Target, a DUF128 domain-containing protein from Candidatus Bathyarchaeota archaeon: MDSGMVVTNVSIIDKKFYDKTIEIVESLYKADLLLAPYIKILDENEEYQNISVSEGRMALFTVCDLTVDGILIHSGIPLFFKYGGLVQVVNRKPLRFIELISYEGTTTPPLELFVRSNQTSIVKVMRTGSGVLPAAMREIVAEAREKTLKLLSTLKEKGWRGILALSAPNEPLLGVPVAMDRFGLCMLGGLAPGAALLEESVKVETFAPHCLIPIEEMKQINNLD

Starting design, an 84-residue minibinder: MKAMERIKEAVKKIAVAVDRGELDAKETSRRLFELLANPERVEKQVKALVEEDGMTEEEARAFLRRLKIFALAHAAYGGFPPLN

Here is the predicted structure of the unmutated complex.
């Protein structure tokens, strides 16, 4: 069948913005602001699983950060979900979390909330190197740090971007405390492309992740050129 | 068994089927949606978690969201071979 599946976020967009959507996605990729080098696009009147695209619309599927979690889990690396947040970036360097919402204490998906309330500035980061990114924070047992680093390096070689920061064991991640005998991992939120479109005044409906797509059904960004 | 355990067991069955290669991406997505994201089903699950497990509505919704996140992450392995 297939050997791998990605978790995706879905953005529903007016079809007249097709060219602008492709331009934004390619620009994000070139700026290392696209978590994974894959998208899927549905045209008007197409269906995929439980997503139906009405006339005059399009759907953009982008890789969700939960896919990285799955890769780590299947490599035998236990991890802990902690926060969704906003990360301040200056001169292309993540400096600190400036907002945090715990997955334990919220009924609203944290990153979806930040994106819908217009609290990100991903396009500004892309163009100037400074601004605010939506990011997820995980904790990983310290014993797995070397294996995690090797895996993340392999992902980077395969065109995955958006691993924003890692802490040393027992040290804070971008100003956020990390539990004893763990280190922190900060990664770009999968809704970043939808957020960038919203920042560019494109009306976008975004959805929490619930769609798994075989990786071979996704189109690689390199092949968009 | 209480609602929490029944829901966890239902998710575990999906996860085991994925691990055995018995479900493709489409069927996995469909089953997780129907169990954890279909609005009518979520309201029934919340009611059951409140009534049987003593959760608040907020706690029940957070539990279902976390379980969905774990189930999706478990099912995902990005076409990327595990490290040996």
């Amino acid at each position: 069948m297939d050997s791998g599946m990605v978790v995706t976020n879905v953005s529903i967009i007016d079809k007249k913005f097709y060219d602008k959507t492709i331009e934004i996605v390619e620009s994000l990729y070139k700026a290392d602001l696209l978590l994974a080098p894959y998208i899927k696009i549905l045209d008007e009147n197409e269906e995929y699983q439980n997503i139906s695209v009405s006339e005059g619309r399009m759907a953009l599927f982008t890789v969700c950060d939960l896919t990285v979690d799955g890769i780590l889990i299947h490599s035998g690396i236990p991890l802990f979900f902690k926060y969704g947040g906003l990360v301040q970036v200056v001169n292309r360097k993540p400096l600190r979390f400036i907002e945090l919402i715990s997955y334990e204490g919220t009924t609203t998906p944290p990153l979806e909330l930040f994106v819908r309330s217009n609290q990100t500035s991903i396009v500004k980061v892309m163009r100037t190197g400074s601004g605010v990114l939506p990011a997820a924070m995980r904790e990983i047992v310290a014993e797995a740090r070397e294996k995690t680093l090797k895996l993340l390096s392999t992902l980077k070689e395969k065109g995955w971007r958006g691993i924003l920061a890692l802490s040393a064991p027992n040290e804070p991640l971008l100003g956020v405390p990390v539990a004893m005998d763990r280190f922190g991992l900060c990664m770009l939120g999968g809704l970043a492309p939808g957020a960038a479109l919203l920042e560019e005044s494109v009306k976008v409906e975004t959805f929490a992740p619930h769609c798994l797509i075989p990786i071979e059904e996704m189109k690689q960004i390199n092949n968009l050129d | 068994m209480k609602a929490m355990e029944r829901i966890k067991e239902a998710v575990k069955k999906i996860a085991v089927a994925v691990d055995r290669g018995e479900l493709d991406a489409k069927e996995t997505s469909r089953r997780l949606f129907e169990l954890l994201a279909n609005p009518e089903r979520v309201e029934k699950q919340v009611k059951a978690l409140v009534e049987e497990d003593g959760m608040t509505e907020e706690e029940a919704r957070a539990f279902l969201r976390r379980l969905k996140i774990f189930a999706l992450a478990h099912a995902a392995y990005g076409g990327f071979p595990p490290l040996n």

The site spans the target's N-terminal strand, its Pro209–Pro214 segment, the helix carrying Leu66 and His74, and the loop around Thr107. The binder meets it with helices 2 and 4 and a C-terminal loop. All structures and binding changes here come from computation, not from laboratory measurement. Each round makes substitutions in the incumbent, the best binder so far.

Q: True or false: in round 1, p.Ala75Pro + p.Tyr77Phe binds less tightly than the starting design.

A: True, it is predicted to bind far less tightly. Binder Ala75 originally rests on target Leu212, while binder Tyr77 contacts target Ser3, Gly4 and His74 and pairs its backbone with Met5. The variant cannot be placed reliably. Proline may distort helix 4, but its effect cannot be separated from the loss of the tyrosine hydroxyl.

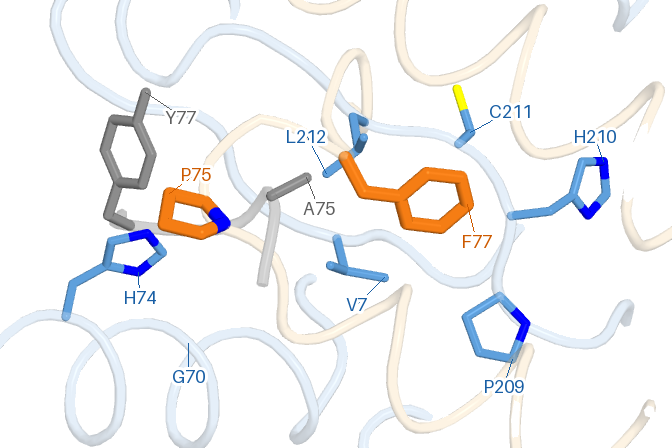
The p.Ala75Pro + p.Tyr77Phe variant is overlaid on the earlier pose, with old side chains gray, new ones orange, and target residues including His74 and Leu212 blue. Throughout, dashed lines are the polar contacts of just the one model drawn; the text follows the consensus of the predictions, so the two can differ.

Q: How does round 2's p.Ala25Met + p.Arg65Lys bind compared with the incumbent?

A: Far more weakly, by prediction. In helix 2, binder Ala25 fits against target Met5, Leu212, Ile213 and Pro214; methionine keeps only Met5, suggesting a poor fit for bulk. In helix 4, lysine touches target Pro109 but loses arginine's hydrogen bonds to the Thr106 and Thr107 backbone. Either change could be responsible.

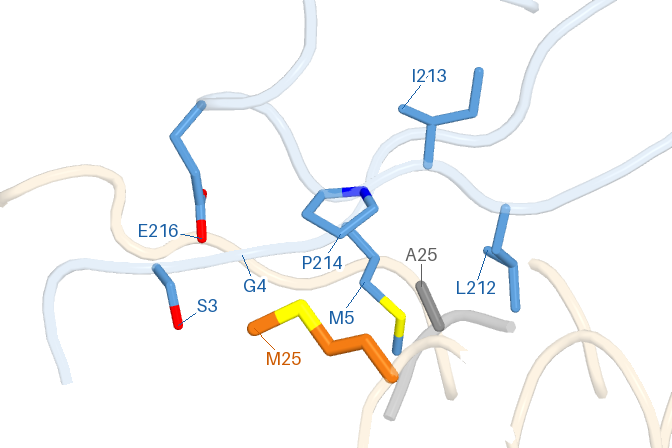
The p.Ala25Met substitution is shown with target Met5, Leu212, Ile213 and Pro214.

Q: Is binding enhanced by p.Arg65Phe in round 3?

A: Yes, predicted binding is enhanced, and this becomes the incumbent. Arginine's hydrogen bonds give way to packing across target Tyr103, Thr106, Thr107, Thr108 and Pro109. Binder Ala62 also reaches target Gly105. A flat ring probably covers this loop's nonpolar surfaces better than a flexible, charged chain does.

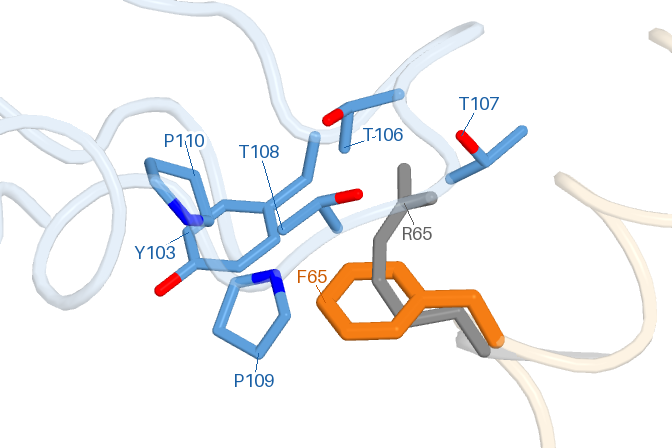
The p.Arg65Phe substitution is shown with target Tyr103 and Thr106–Pro110.

Q: Would p.Leu72Lys, in round 4, help or hurt the interaction?

A: Hurt, according to the prediction. Binder Leu72, in helix 4, nestles among target Val7, Leu66, Pro209 and Leu212. Lysine keeps only Pro209 and adds a hydrogen bond to the target's His210 backbone, probably too little to repay placing a charge in a hydrophobic patch.

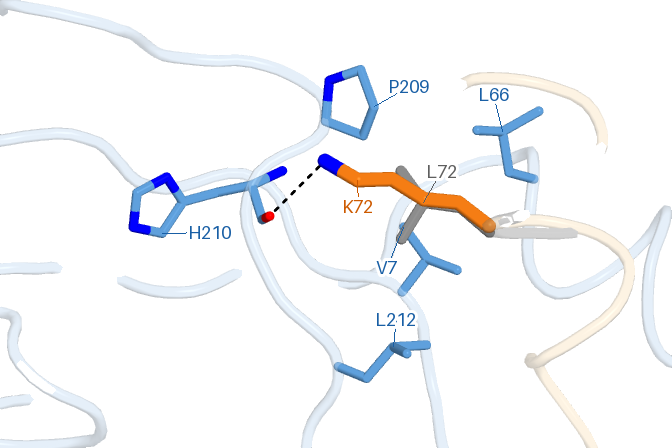
The p.Leu72Lys substitution is shown with target Val7, Leu66, Pro209, His210 and Leu212.

Q: How would you describe the impact of p.Val18Phe in round 5?

A: Strongly negative, as modelled. Binder Val18, in helix 1, only grazes target Met5. Phenylalanine presses against it, but binder Ala25 and Thr28 both lose target Leu212, suggesting that the ring pries helix 2 away.

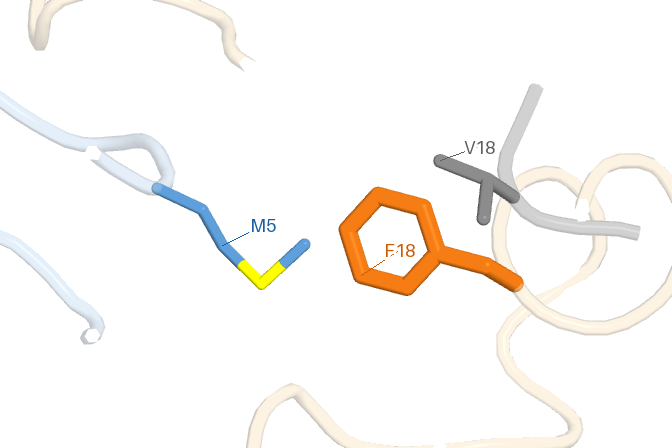
The p.Val18Phe substitution is shown with target Met5.

Q: True or false: round 6's p.Ser29Asn + p.Pro82Phe binds less tightly than the incumbent.

A: False; predicted binding is roughly equal, so the incumbent stays. In helix 2, asparagine preserves serine's hydrogen bonds to target Gln49 and the Leu212 backbone while adding packing. The new loop phenylalanine reaches target Thr154 and Lys158. However, binder Ala25 loses target Leu212 and Ile213, perhaps cancelling the gains.

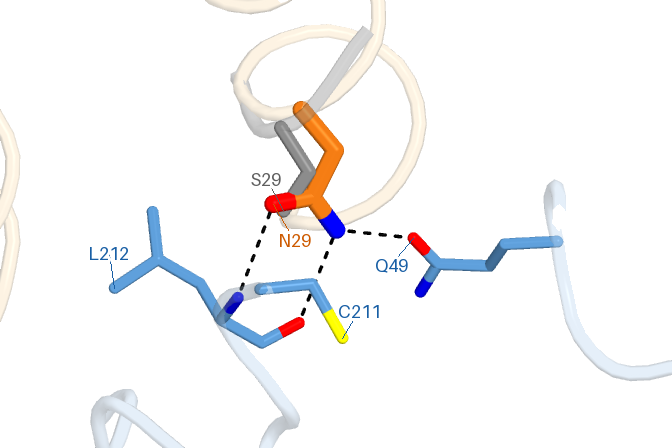
The p.Ser29Asn substitution is shown with target Gln49, Cys211 and Leu212.

Q: How does round 7's p.Leu83Gly bind compared with the incumbent?

A: About equally, by prediction, and it is not kept. Glycine removes the C-terminal leucine's contact with target Leu151, which apparently contributes little.

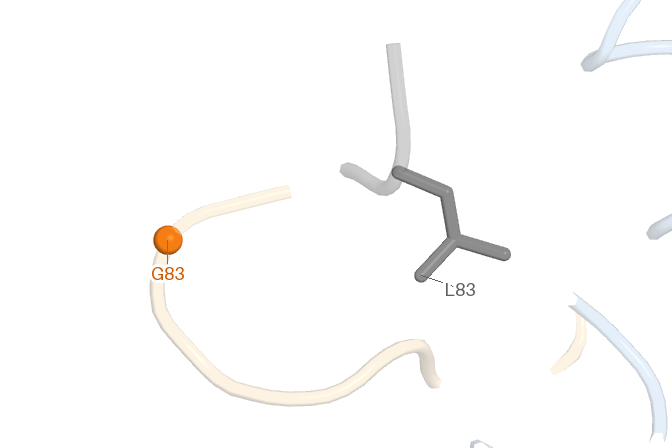
For p.Leu83Gly, the old binder is overlaid on the new pose, with no target residue near enough to draw.

Q: Is binding enhanced by p.Leu83Met in round 8?

A: No, computed binding is essentially unaltered, and the incumbent stays. Methionine lies against target Leu151 as leucine does, consistent with a tolerant position.

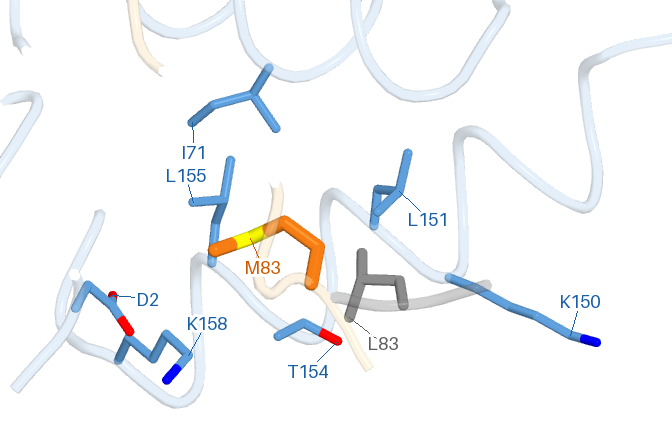
The p.Leu83Met substitution is shown with target residues including Leu151, Thr154 and Leu155.

Q: Would p.Leu23Phe, in round 9, help or hurt?

A: It is predicted to hurt badly. Binder Leu23, in the loop before helix 2, only brushes target Met5, and the variant has no dependable binding orientation. So faint a contact does not explain the loss; the ring might disturb the binder's own packing.

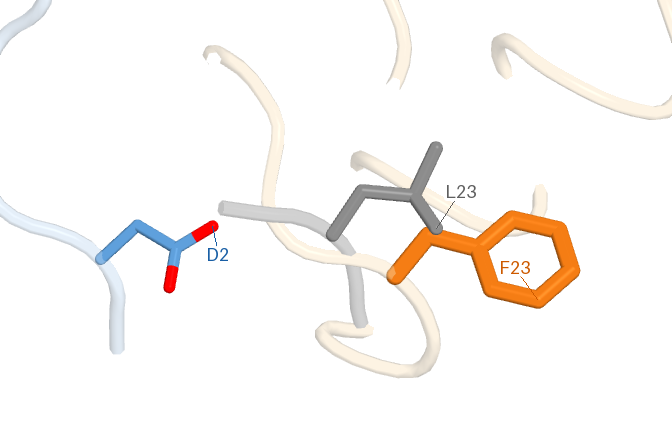
The p.Leu23Phe variant is overlaid on the earlier pose, with target Asp2.

Q: What impact does p.Ala25Glu + p.Pro82Phe have in round 10?

A: A strongly negative one, as computed. Glutamate loses alanine's contacts with target Leu212 and Ile213 and approaches the like-charged Glu216. Binder Phe82 makes the same contacts as in the neutral round 6, so the glutamate is the likelier cause.

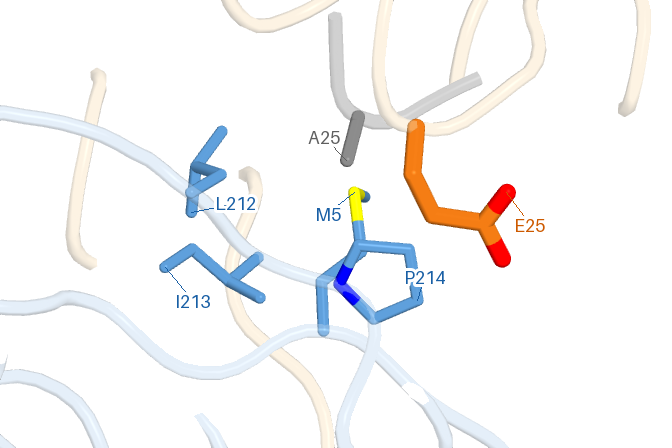
The p.Ala25Glu substitution is shown with target Met5 and Leu212–Pro214.

Q: True or false: round 11's p.Phe33Tyr + p.Ile69Asn binds less tightly than the incumbent.

A: False; modelled binding is roughly equal, and neither is kept. The helix 2 tyrosine skims target Asn50, where phenylalanine has no steady contact. In helix 4, asparagine retains target Leu66 but loses isoleucine's contacts with Phe81 and Pro209. The contacts do not explain why this costs so little.

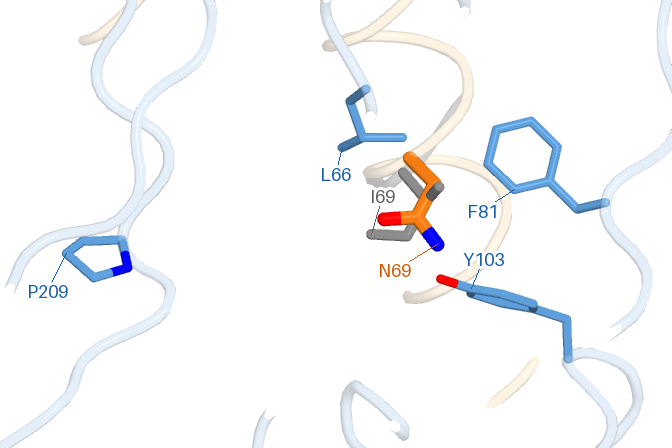
The p.Ile69Asn substitution is shown with target Leu66, Phe81, Tyr103 and Pro209.

Q: How does round 12's p.Leu23Met bind compared with the incumbent?

A: It is expected to bind much as the incumbent does, and is not kept. Both side chains merely graze target Met5. Flexible methionine may fit where rigid phenylalanine does not.

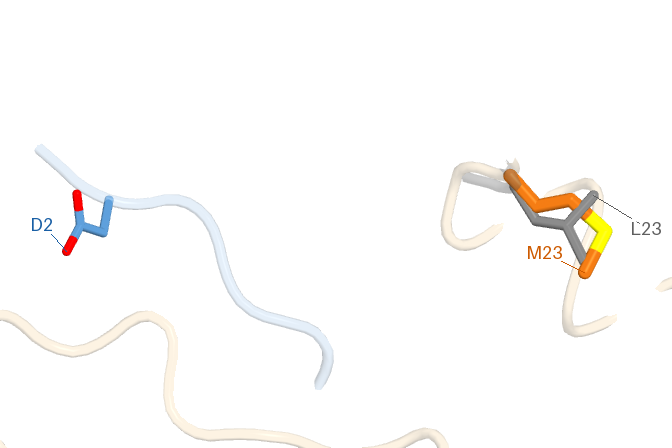
The p.Leu23Met substitution is shown with target Asp2.

Q: Is binding enhanced by p.Phe65Leu + p.Ala73Gly in round 13?

A: No, predicted binding is diminished. Leucine still covers target Thr106–Pro109 but misses Tyr103. Glycine gives up alanine's light contacts with target Asp69, Ile73 and Phe81 and may loosen helix 4. Either could account for the decline.

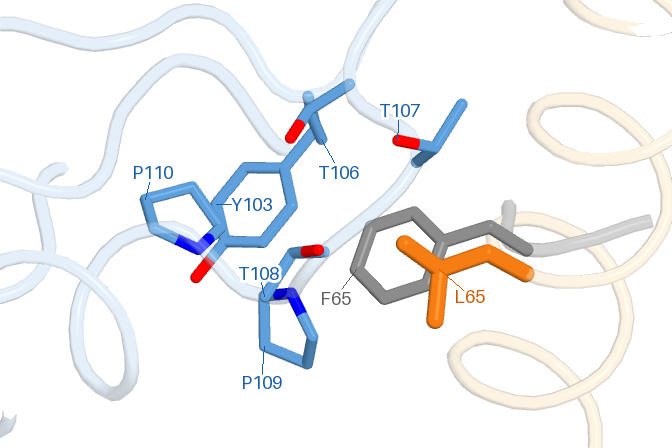
The p.Phe65Leu substitution is shown with target Tyr103 and Thr106–Pro110.

Q: Would p.Arg66Gln + p.His74Tyr, in round 14, help or hurt?

A: Neither, by prediction, so the incumbent stays. In helix 4, glutamine replaces arginine's glancing contacts with a hydrogen bond to the target's Tyr103 backbone. Binder Tyr74 keeps the backbone hydrogen bond to target His74 and adds packing there and on Ile73. Binder Leu72 loses target Leu66, possibly offsetting these additions.

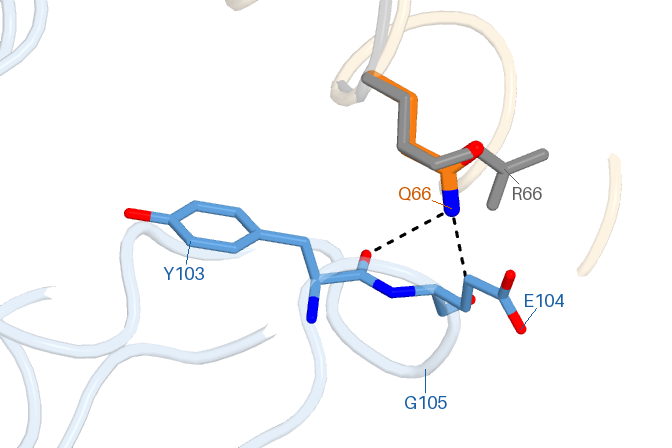
The p.Arg66Gln substitution is shown with target Tyr103, Glu104 and Gly105.

Q: How would you describe the impact of p.Ala25Glu + p.Phe65His in round 15?

A: Strongly negative, as predicted. The binder shifts, and glutamate again loses target Leu212 and Ile213. Of phenylalanine's partners, the smaller, more polar histidine retains only target Pro109. Both losses plausibly matter.

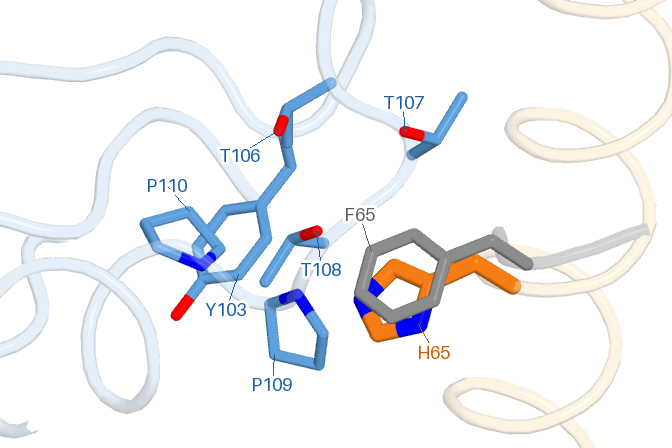
The p.Phe65His substitution is shown with target Tyr103 and Thr106–Pro110.

Q: True or false: round 16's p.Arg66Lys binds less tightly than the incumbent.

A: False; computed binding is roughly equal, and arginine stays. Lysine forms a salt bridge with target Glu104, which arginine only brushes. Competition from water may leave that bridge with little net value.

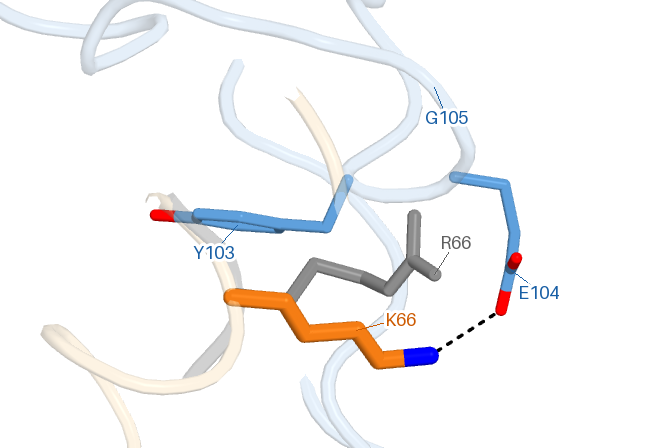
The p.Arg66Lys substitution is shown with target Tyr103, Glu104 and Gly105.

Q: How does round 17's p.Lys26Glu + p.Phe80Tyr bind compared with the incumbent?

A: More tightly, by prediction, and both substitutions join the incumbent. In helix 2, glutamate rests on target Gln49 as lysine does. The binder's loop residue 80 leaves target Ile71, Trp160 and Ile215 to lie against Ser3 and Gly4, hydrogen-bonding to Ser3. Binder Tyr77 trades target His74 for Val6, Thr67 and Ile71. This reseating may explain the gain, but neither substitution is tested alone.

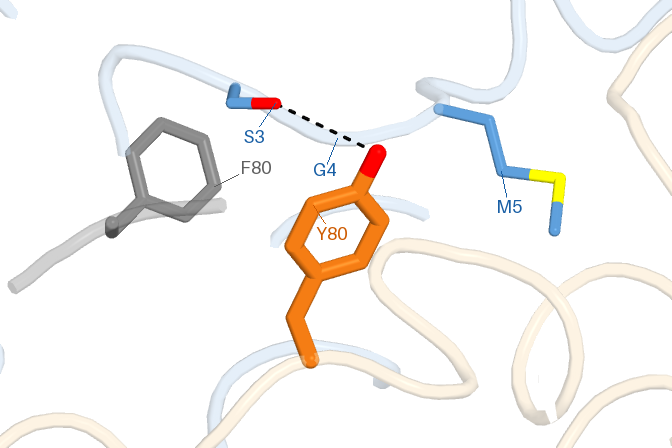
For p.Phe80Tyr, the old binder is overlaid on the new pose, with target Ser3, Gly4 and Met5.

Q: Is binding enhanced by p.Asp24Glu + p.Leu32Met in round 18?

A: No, modelled binding is diminished. The binder's loop position 24 and helix 2 position 32 lose faint contacts with target Met5 and Leu212, respectively. The pose shifts, and binder Ala25 leaves target Met5, Leu212 and Ile213, probably the costlier loss.

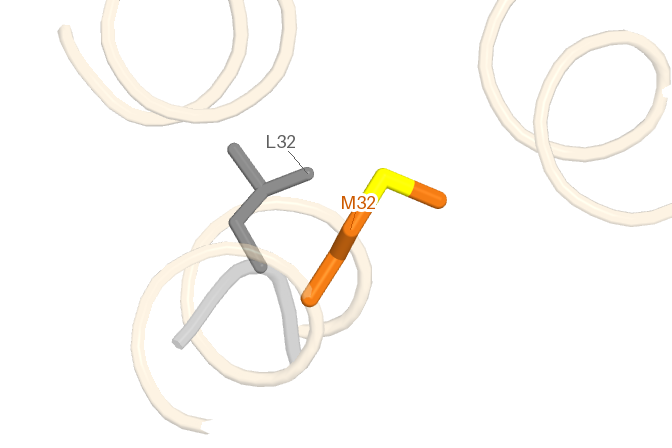
For p.Leu32Met, the old binder is overlaid on the new pose, with no target residue near enough to draw.

The best design carries p.Lys26Glu + p.Arg65Phe + p.Phe80Tyr and is predicted to bind far better than the start: MKAMERIKEAVKKIAVAVDRGELDAEETSRRLFELLANPERVEKQVKALVEEDGMTEEEARAFLFRLKIFALAHAAYGGYPPLN

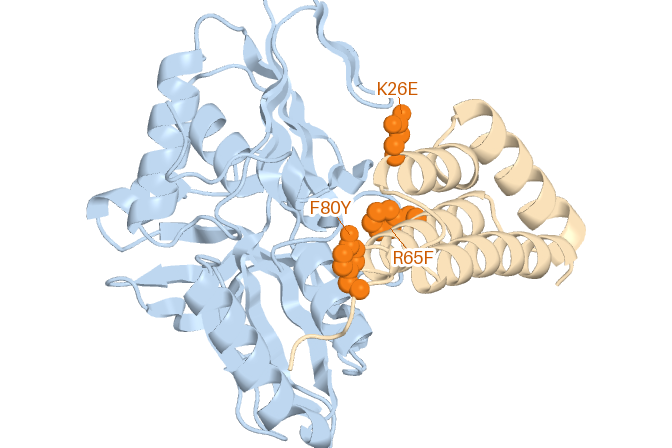
The final complex shows the target in pale blue, the binder in pale orange, and the changed side chains as orange spheres.

The predictions favor a binder with phenylalanine at 65 to cover the target's Tyr103–Pro109 loop, and hydrophobic leucine at 72 for the patch around target Val7 and Leu212. Small alanine appears to suit binder position 25, although its replacements are only tested in pairs. The favored binder also has a hydrogen-bonding side chain at 29, Tyr77 along the target's N-terminus, and Glu26 together with Tyr80. Binder positions 66 and 83 tolerate the changes tried, and extra contacts alone promise no gain.

The predictions argue against lysine at binder position 72 and phenylalanine at 18 or 23. Less certainly, they disfavor bulk or negative charge at 25, proline or glycine in helix 4, and changes that draw helix 2 away from target Leu212.